The binder covered a mostly helical patch on a DNA-binding MarR family transcriptional regulator from Lewinellaceae. The patch had a polar edge, a small hydrophobic centre beside a short loop, and a flank rich in positive charge.

Target sequence: MKNEDFGRNGIISDDQFRDLRFNILHSCSWINNSMRQFLLPHGVTPKQYNILRILNDRSPDSLSIQEIRDMLADKMSDASRLVDRLEKKNLISKFPSDHDKRSNRATITTQGRSLLSAINRNRRQLDTMISERLSETEIEHLNTLLDRLK

Starting binder, a 78-residue minibinder: SSKSEMLSAVVAAGRKESPEDERKAKFILEAVHKQDPGIEKMSIQEVVKIVLDAISKNPDEEVDELTMRVYNAIKKAQ

A model of the two together, with the target as the first chain:
């Protein structure tokens, strides 16, 4: 593949553990960039997509903004701003809690569910990016190994 | 116009505003071009205007949102 000036391609490395850490981080970046590109024509960011999936899994129940924040992997994310953006796109509905009018709750709309269905129908694009590089057996083995790391 | 000429023009226009706008402009054009290589058939002037307008009019938006705005604007212009 292409050589990069990180010391892993131009310098022989004997440190398997350092290489593994860098390879995992690089692979994560590659996957995140792939997801971003895949979602671009669907009109949502990866974080917005994750919120839609969370709300869809809990539908017809609503979630508070705090509950959504707690379920996001990146706690530094501004969940309220993400929810507001999704509301502007008509993909979620936001309303005050019956029990605490100061707190807002969110549910996915029919439009949001339709978008998730469209995304799911096209998911083969993402799967192909992995399956063209790794065999089914290698993917299964890699998943097992990554599970053992956490 | 080629991807290289268009990218150079968009990046240069962003640089005139700030180093941050340069980085945003580059990211946006690369992502939009990857999604729709047909952008190469549009005038460089029109693409530069679309990218820089998105950045300047939406200073608080993350680059991913700006990219979607540019993508949608380019699809409409075609």
């Amino acid at each position: 593949m292409k050589n990069e000036d990180f010391g892993r391609n131009g310098i022989i490395s004997d440190d398997q553990f350092r290489d593994l850490r860098f390879n995992i981080l690089h692979s994560c970046s590659w996957i995140n960039n792939s997801m971003r590109q895949f979602l671009l024509p669907h009109g949502v960011t990866p974080k917005q997509y994750n919120i839609l999936r969370i709300l869809n899994d809990r539908s017809p129940d609503s979630l508070s903004i705090q509950e959504i924040r707690d379920m996001l992997a990146d706690k530094m994310s501004d969940a309220s701003r993400l929810v507001d953006r999704l509301e502007k796109k008509n993909l979620i509905s936001k309303f005050p809690s019956d029990h605490d009018k100061r707190s807002n709750r969110a549910t996915i709309t029919t439009q949001g569910r339709s978008l998730l269905s469209a995304i799911n129908r096209n998911r083969r694009q993402l799967d192909t990016m992995i399956s063209e590089r790794l065999s089914e057996t290698e993917i299964e083995h890699l998943n097992t190994l990554l599970d053992r790391l956490k | 116009s080629s991807k290289s000429e268009m990218l150079s023009a968009v990046v240069a226009a962003g640089r005139k505003e700030s180093p941050e706008d340069e980085r945003k402009a580059k990211f946006i054009l690369e992502a939009v071009h990857k999604q729709d290589p047909g952008i190469e058939k549009m005038s460089i002037q029109e693409v530069v205007k679309i990218v820089l307008d998105a950045i300047s009019k939406n200073p608080d938006e993350e680059v991913d949102e700006l990219t979607m705005r540019v993508y949608n604007a380019i699809k409409k212009a075609q």

Binder helix 2 lay along the polar edge, near target Asn33, Arg36 and Gln37. Binder helix 5 crossed the centre, formed by target Leu40 and Pro41, and the loop from Gly43 to Thr45. Acidic residues in and just before that binder helix faced target Arg81, Arg85 and Lys89.

Every effect described here came from a model's assessment of a predicted interface, so structures and outcomes alike were computed, not measured. Each candidate was made from the template, meaning the best design up to that point.

## Candidate 1: Met68→Tyr

Met68, in binder helix 5, rested against target Leu40, Gly43 and Val44. Changing it to tyrosine left the ranking about level, and methionine stayed. The ring touched only target Gly43, so the position appeared to tolerate some loss of packing.

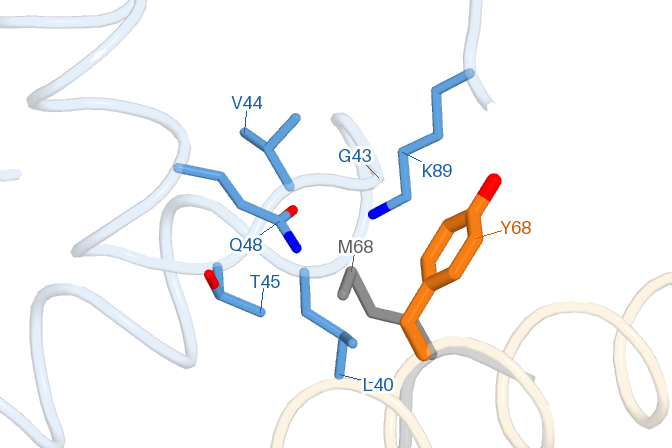
Met68→Tyr, with the old side chain in gray, the new one in orange, and target residues including Leu40, Gly43 and Val44 in blue. Each close-up shows one of several predicted models, with close polar atoms joined by dashes; only those that persist from model to model count as bonds in the text.

## Candidate 2: Glu65→Asp

Glu65, also in binder helix 5, formed salt bridges with target Arg85 and Lys89, hydrogen-bonded to Gln48, and lay against Thr45 and Arg85. Shortening it to aspartate brought a large predicted loss, and the change was dropped.

The binder could no longer be placed reliably on the target. Aspartate keeps the charge but is one methylene shorter, which suggested that reach mattered here.

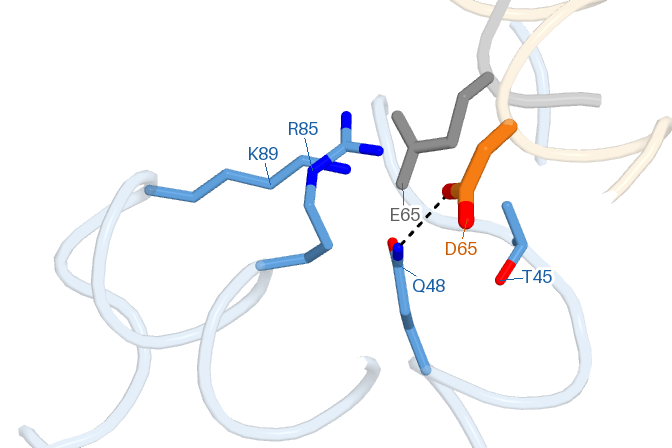
Glu65→Asp, shown with target Thr45, Gln48, Arg85 and Lys89.

## Candidate 3: Ala31→Gln

Ala31, in binder helix 2, met target Gln37 through a backbone hydrogen bond. Glutamine in its place was predicted to boost binding, and this candidate became the template.

Gln31 kept the backbone bond and added hydrogen bonds to target Asn33 and Gln37. Elsewhere, binder Gln35 gained a backbone bond to target Gln37, while binder Asp64 stopped packing against target Arg36. An amide can both donate and accept hydrogen bonds, which probably suited the target's own amides.

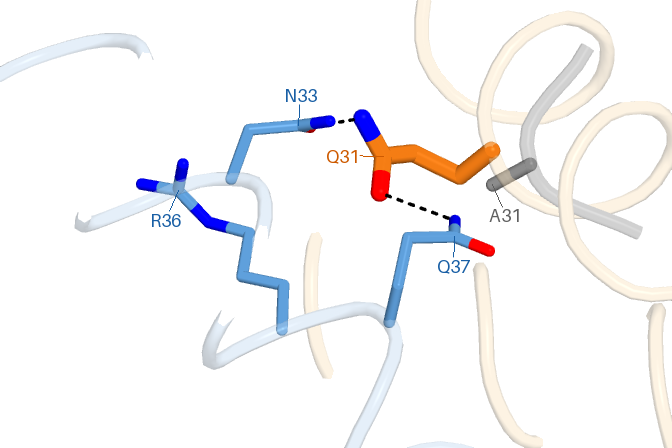
Ala31→Gln beside target Asn33, Arg36 and Gln37.

## Candidate 4: Glu65→Met

Methionine replaced binder Glu65, which still bonded to target Gln48 and paired with Arg85 and Lys89. Predicted affinity decreased sharply, so glutamate was retained.

No trustworthy arrangement of the complex emerged. Methionine is long but uncharged and poor at hydrogen bonding. Read alongside the aspartate result, this implied a need for both length and a suitable polar tip.

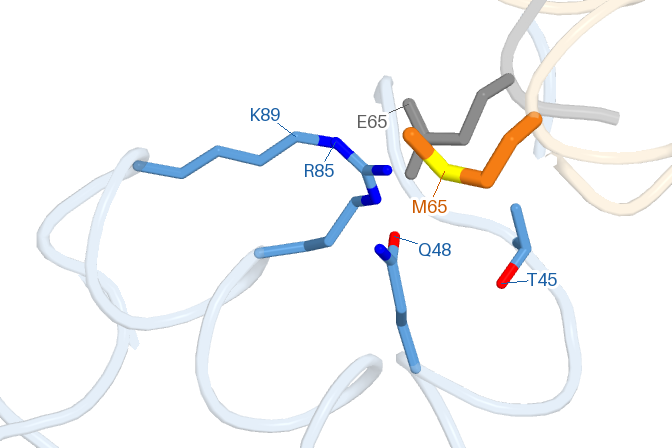
Glu65→Met with target Thr45, Gln48, Arg85 and Lys89.

## Candidate 5: Lys34→Gln

Lys34, in binder helix 2, leaned on target Gln37. With glutamine there, the candidate ranked higher and took over as the template.

Gln34 preserved that contact and hydrogen-bonded to target Asn33. A neutral polar group may have suited this edge better, and removing a positive charge may also have eased the approach to a basic surface.

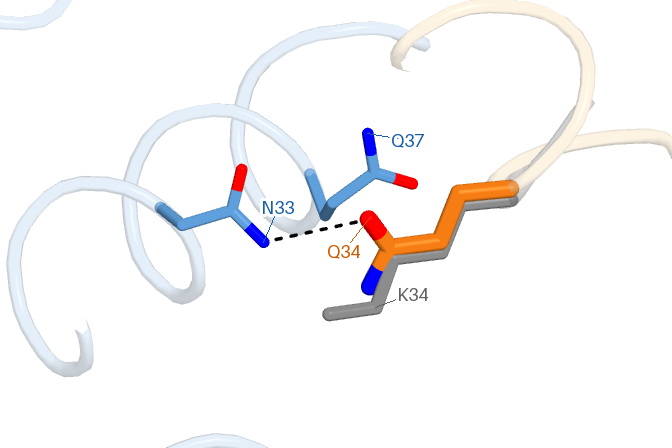
Lys34→Gln next to target Asn33 and Gln37.

## Candidate 6: Glu62→Gln

In this template Glu62, in the binder loop before helix 5, made a salt bridge with target Arg81. The change to glutamine was expected to hurt and was not kept.

Gln62 still lay against target Arg81 but could not form an ion pair. Because the two side chains have nearly the same shape, the missing charge was the likely cause.

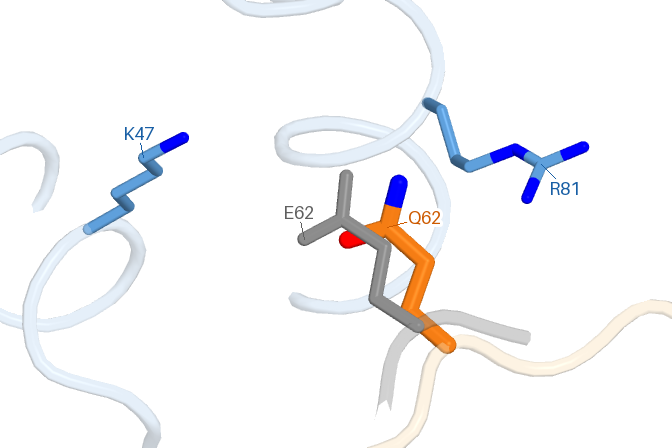
Glu62→Gln with target Lys47 and Arg81.

## Candidate 7: Lys3→Tyr and Gly38→Asp

Neither Lys3 in binder helix 1 nor Gly38 in binder helix 3 had a lasting contact with the target. Changing them to tyrosine and aspartate made little predicted difference, and the template stood.

The new residues also stayed clear of the target, which probably explained the result, although binder Glu61 lost its packing against target Arg85.

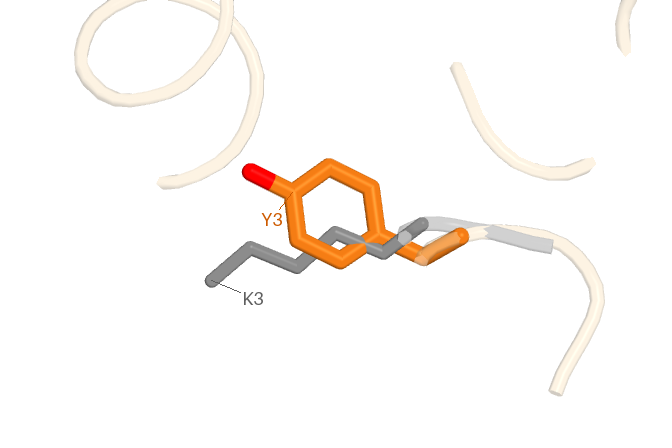
Lys3→Tyr, with no target residue near enough to be drawn.

## Candidate 8: Gln35→Ala

Gln35, in binder helix 2, covered target Leu40 and Pro41 and shared a backbone hydrogen bond with Gln37. Trimming it to alanine was predicted to diminish binding greatly, so glutamine remained.

Ala35 kept the backbone bond and the contact with target Leu40 but fell short of Pro41. Binder Glu61 also ceased to pack against target Arg85. Glutamine's length seemed to matter, a reminder that polar side chains can supply useful packing too.

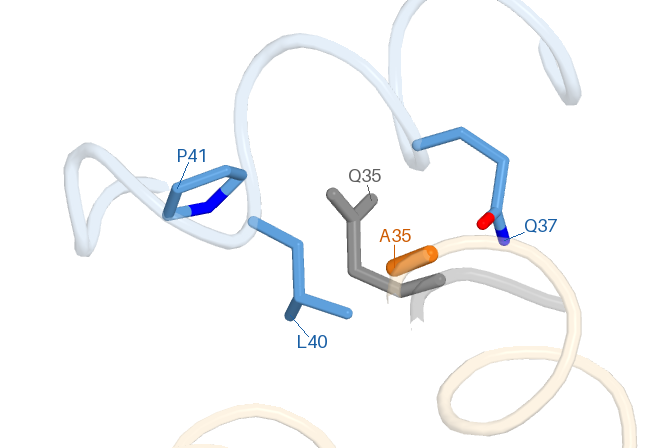
Gln35→Ala beside target Gln37, Leu40 and Pro41.

## Candidate 9: Gln31→Thr and Tyr71→Val

Binder Gln31, hydrogen-bonded to target Asn33 and Gln37, became threonine. Tyr71 of binder helix 5, which lay over target Leu40 and Pro41, became valine. The candidate ranked far lower and was set aside.

Its placement was too uncertain for contacts to be read. Both replacements are short and branched near the backbone, so they may have lost reach or strained their helices. Their separate effects could not be told apart.

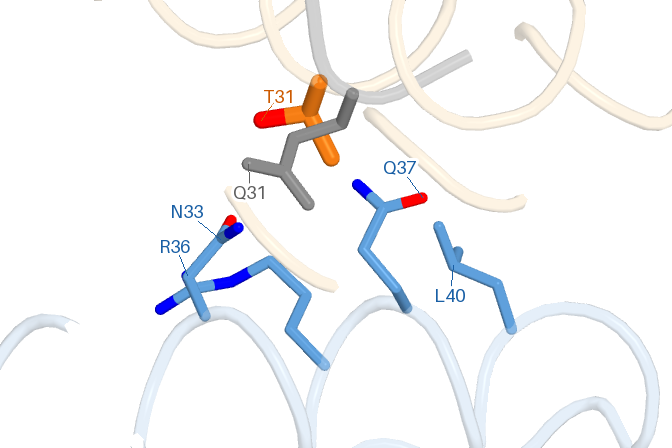
Gln31→Thr with target Asn33, Arg36, Gln37 and Leu40.

## Candidate 10: Glu61→Asp and Glu65→Gln

Binder loop residue Glu61 packed and formed a salt bridge with target Arg85, while binder Glu65 engaged target Gln48 and Lys89. Changing them to aspartate and glutamine produced a large predicted loss, and neither was carried forward.

Asp61 kept its salt bridge but not its packing. Gln65 still bonded to target Gln48 but lost the bridge to Lys89, and binder Glu62 gained one with target Lys47. A need for charge at position 65 fitted the earlier results, though Asp61 may have contributed.

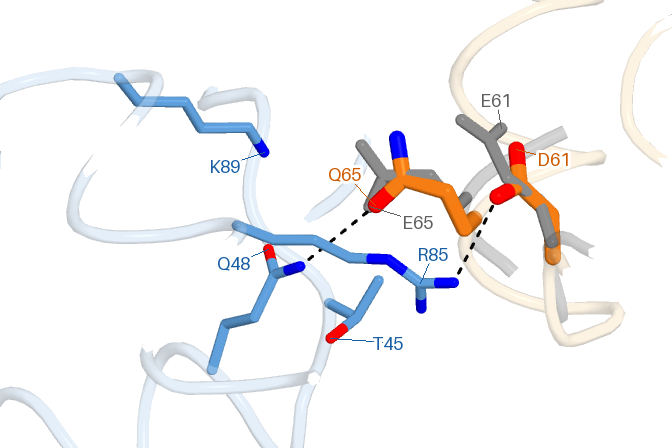
Glu61→Asp and Glu65→Gln with target Thr45, Gln48, Arg85 and Lys89.

## Candidate 11: Met68→Ile and Arg69→Met

In binder helix 5, Met68 touched target Leu40, Gly43 and Val44. Its neighbour Arg69 had no consistent partner, though it had sat near target Arg85 in the starting design. With isoleucine at 68 and methionine at 69, predicted affinity increased greatly, and both changes entered the template.

Ile68 kept methionine's contacts and added target Thr45. Met69 only grazed target Arg85, against which binder Glu61 no longer packed. A closer fit to the target loop and less repulsion from the basic flank were both plausible, but neither change was tested alone.

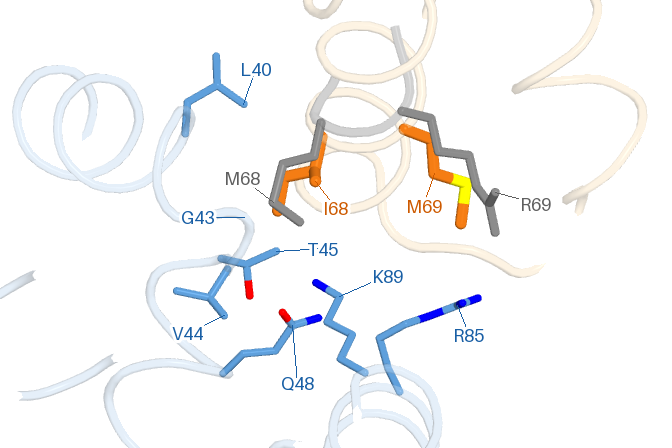
Met68→Ile and Arg69→Met with target residues including Leu40, Gly43, Val44, Thr45 and Arg85.

## Candidate 12: Tyr71→Gln

Glutamine replaced binder Tyr71, which sat on target Leu40 and Pro41. The candidate ranked lower, and tyrosine was kept.

Gln71 reached only target Leu40, and binder Gln35 also lost touch with target Pro41. Binder Glu62 gained contacts with target Thr45 and Gln48, apparently too little to compensate. The broad ring was probably the better cover for the hydrophobic centre.

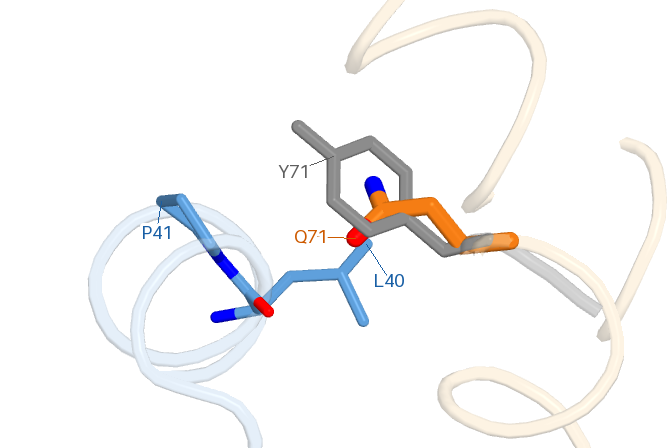
Tyr71→Gln beside target Leu40 and Pro41.

## Candidate 13: Asp64→Tyr

Asp64, in binder helix 5, formed a salt bridge with target Arg36 and touched Thr45. Tyrosine here was predicted to diminish binding, leaving the template unchanged.

Tyr64 lay against both target residues, but the salt bridge was gone. Extra bulk seemed a poor exchange for a matched charge.

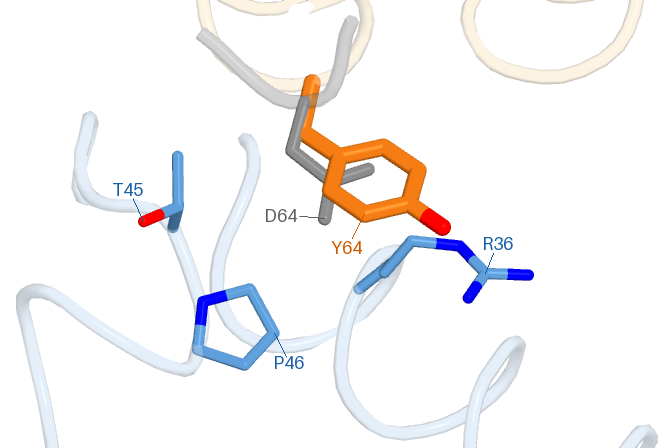
Asp64→Tyr with target Arg36, Thr45 and Pro46.

## Candidate 14: Phe27→Val

Phe27, in binder helix 2, rested on target Arg36. The change to valine was expected neither to help nor to hurt, and it was not adopted. Val27 made no persistent target contact, suggesting that the ring had contributed little.

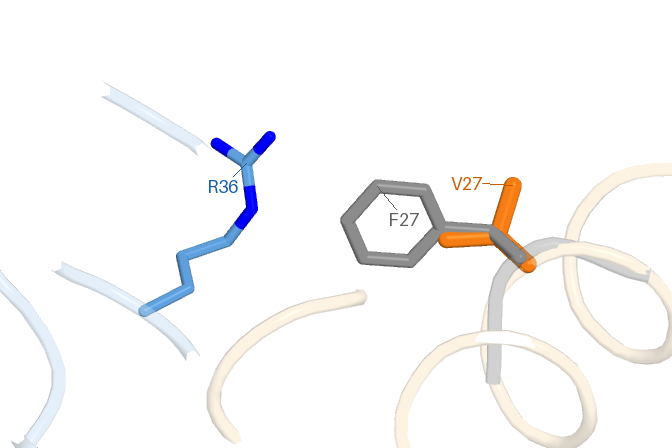
Phe27→Val with target Arg36.

## Candidate 15: Glu62→Asp

By now binder Glu62 only brushed target Lys47 and Leu82. Shortening it to aspartate left predicted affinity essentially unchanged, and glutamate stayed.

Asp62 made a glancing contact with target Thr45. Given the earlier predicted loss with glutamine, negative charge seemed to matter more here than a particular partner.

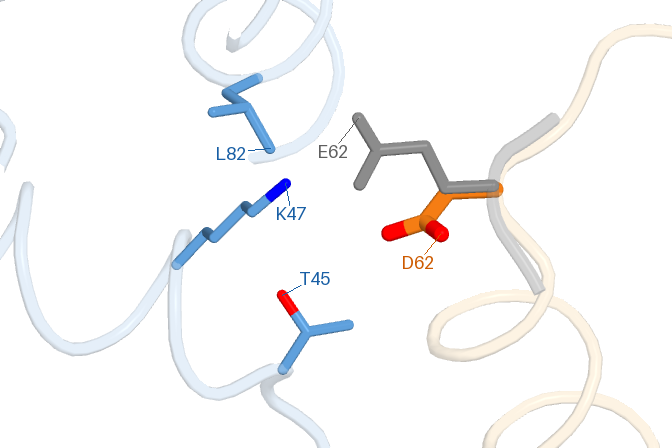
Glu62→Asp with target Thr45, Lys47 and Leu82.

## Candidate 16: Gln34→Ser

Binder Gln34 hydrogen-bonded to target Asn33 and leaned on Gln37. The serine candidate ranked about even with the template and did not replace it.

Ser34 bonded to target Gln37 instead. The bond to Asn33 therefore looked dispensable, with either neutral polar side chain able to serve.

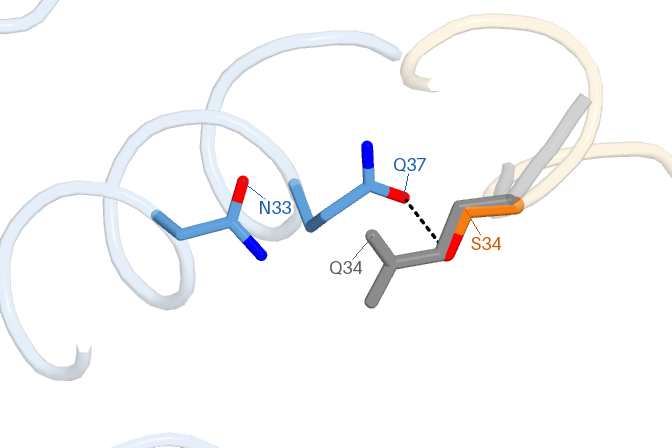
Gln34→Ser beside target Asn33 and Gln37.

## The best design and what the predictions favored

Candidate 11 was the best overall and ranked far higher than the start. It carried Ala31→Gln, Lys34→Gln, Met68→Ile and Arg69→Met, and its interface was predicted with confidence.

Final binder: SSKSEMLSAVVAAGRKESPEDERKAKFILEQVHQQDPGIEKMSIQEVVKIVLDAISKNPDEEVDELTIMVYNAIKKAQ

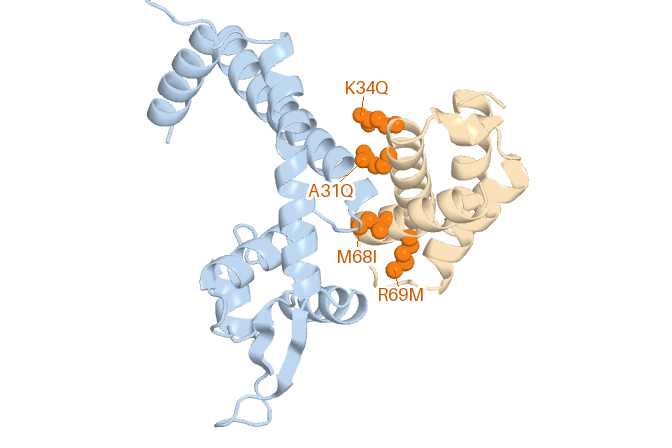
The final complex, with the target in pale blue, the binder in pale orange, and side chains that differ from the start as orange spheres.

Along the polar edge, the predictions favored neutral hydrogen-bonding residues facing target Asn33 and Gln37: glutamine at binder position 31, and glutamine or serine rather than lysine at 34. Over target Leu40 and Pro41, they favored side chains large enough to cover both, namely binder Gln35 and Tyr71. Beside the target loop and basic flank, they favored the hydrophobic binder residues Ile68 and Met69 as a pair.

Opposite the target's positive charges, the predictions favored acids: glutamate specifically at binder position 65, aspartate at 64, and either at 62. Binder position 27 was forgiving, as were 3 and 38 when changed together. The changes to avoid, on these predictions, were removing those acidic charges, shortening binder Glu65, and withdrawing cover from target Pro41.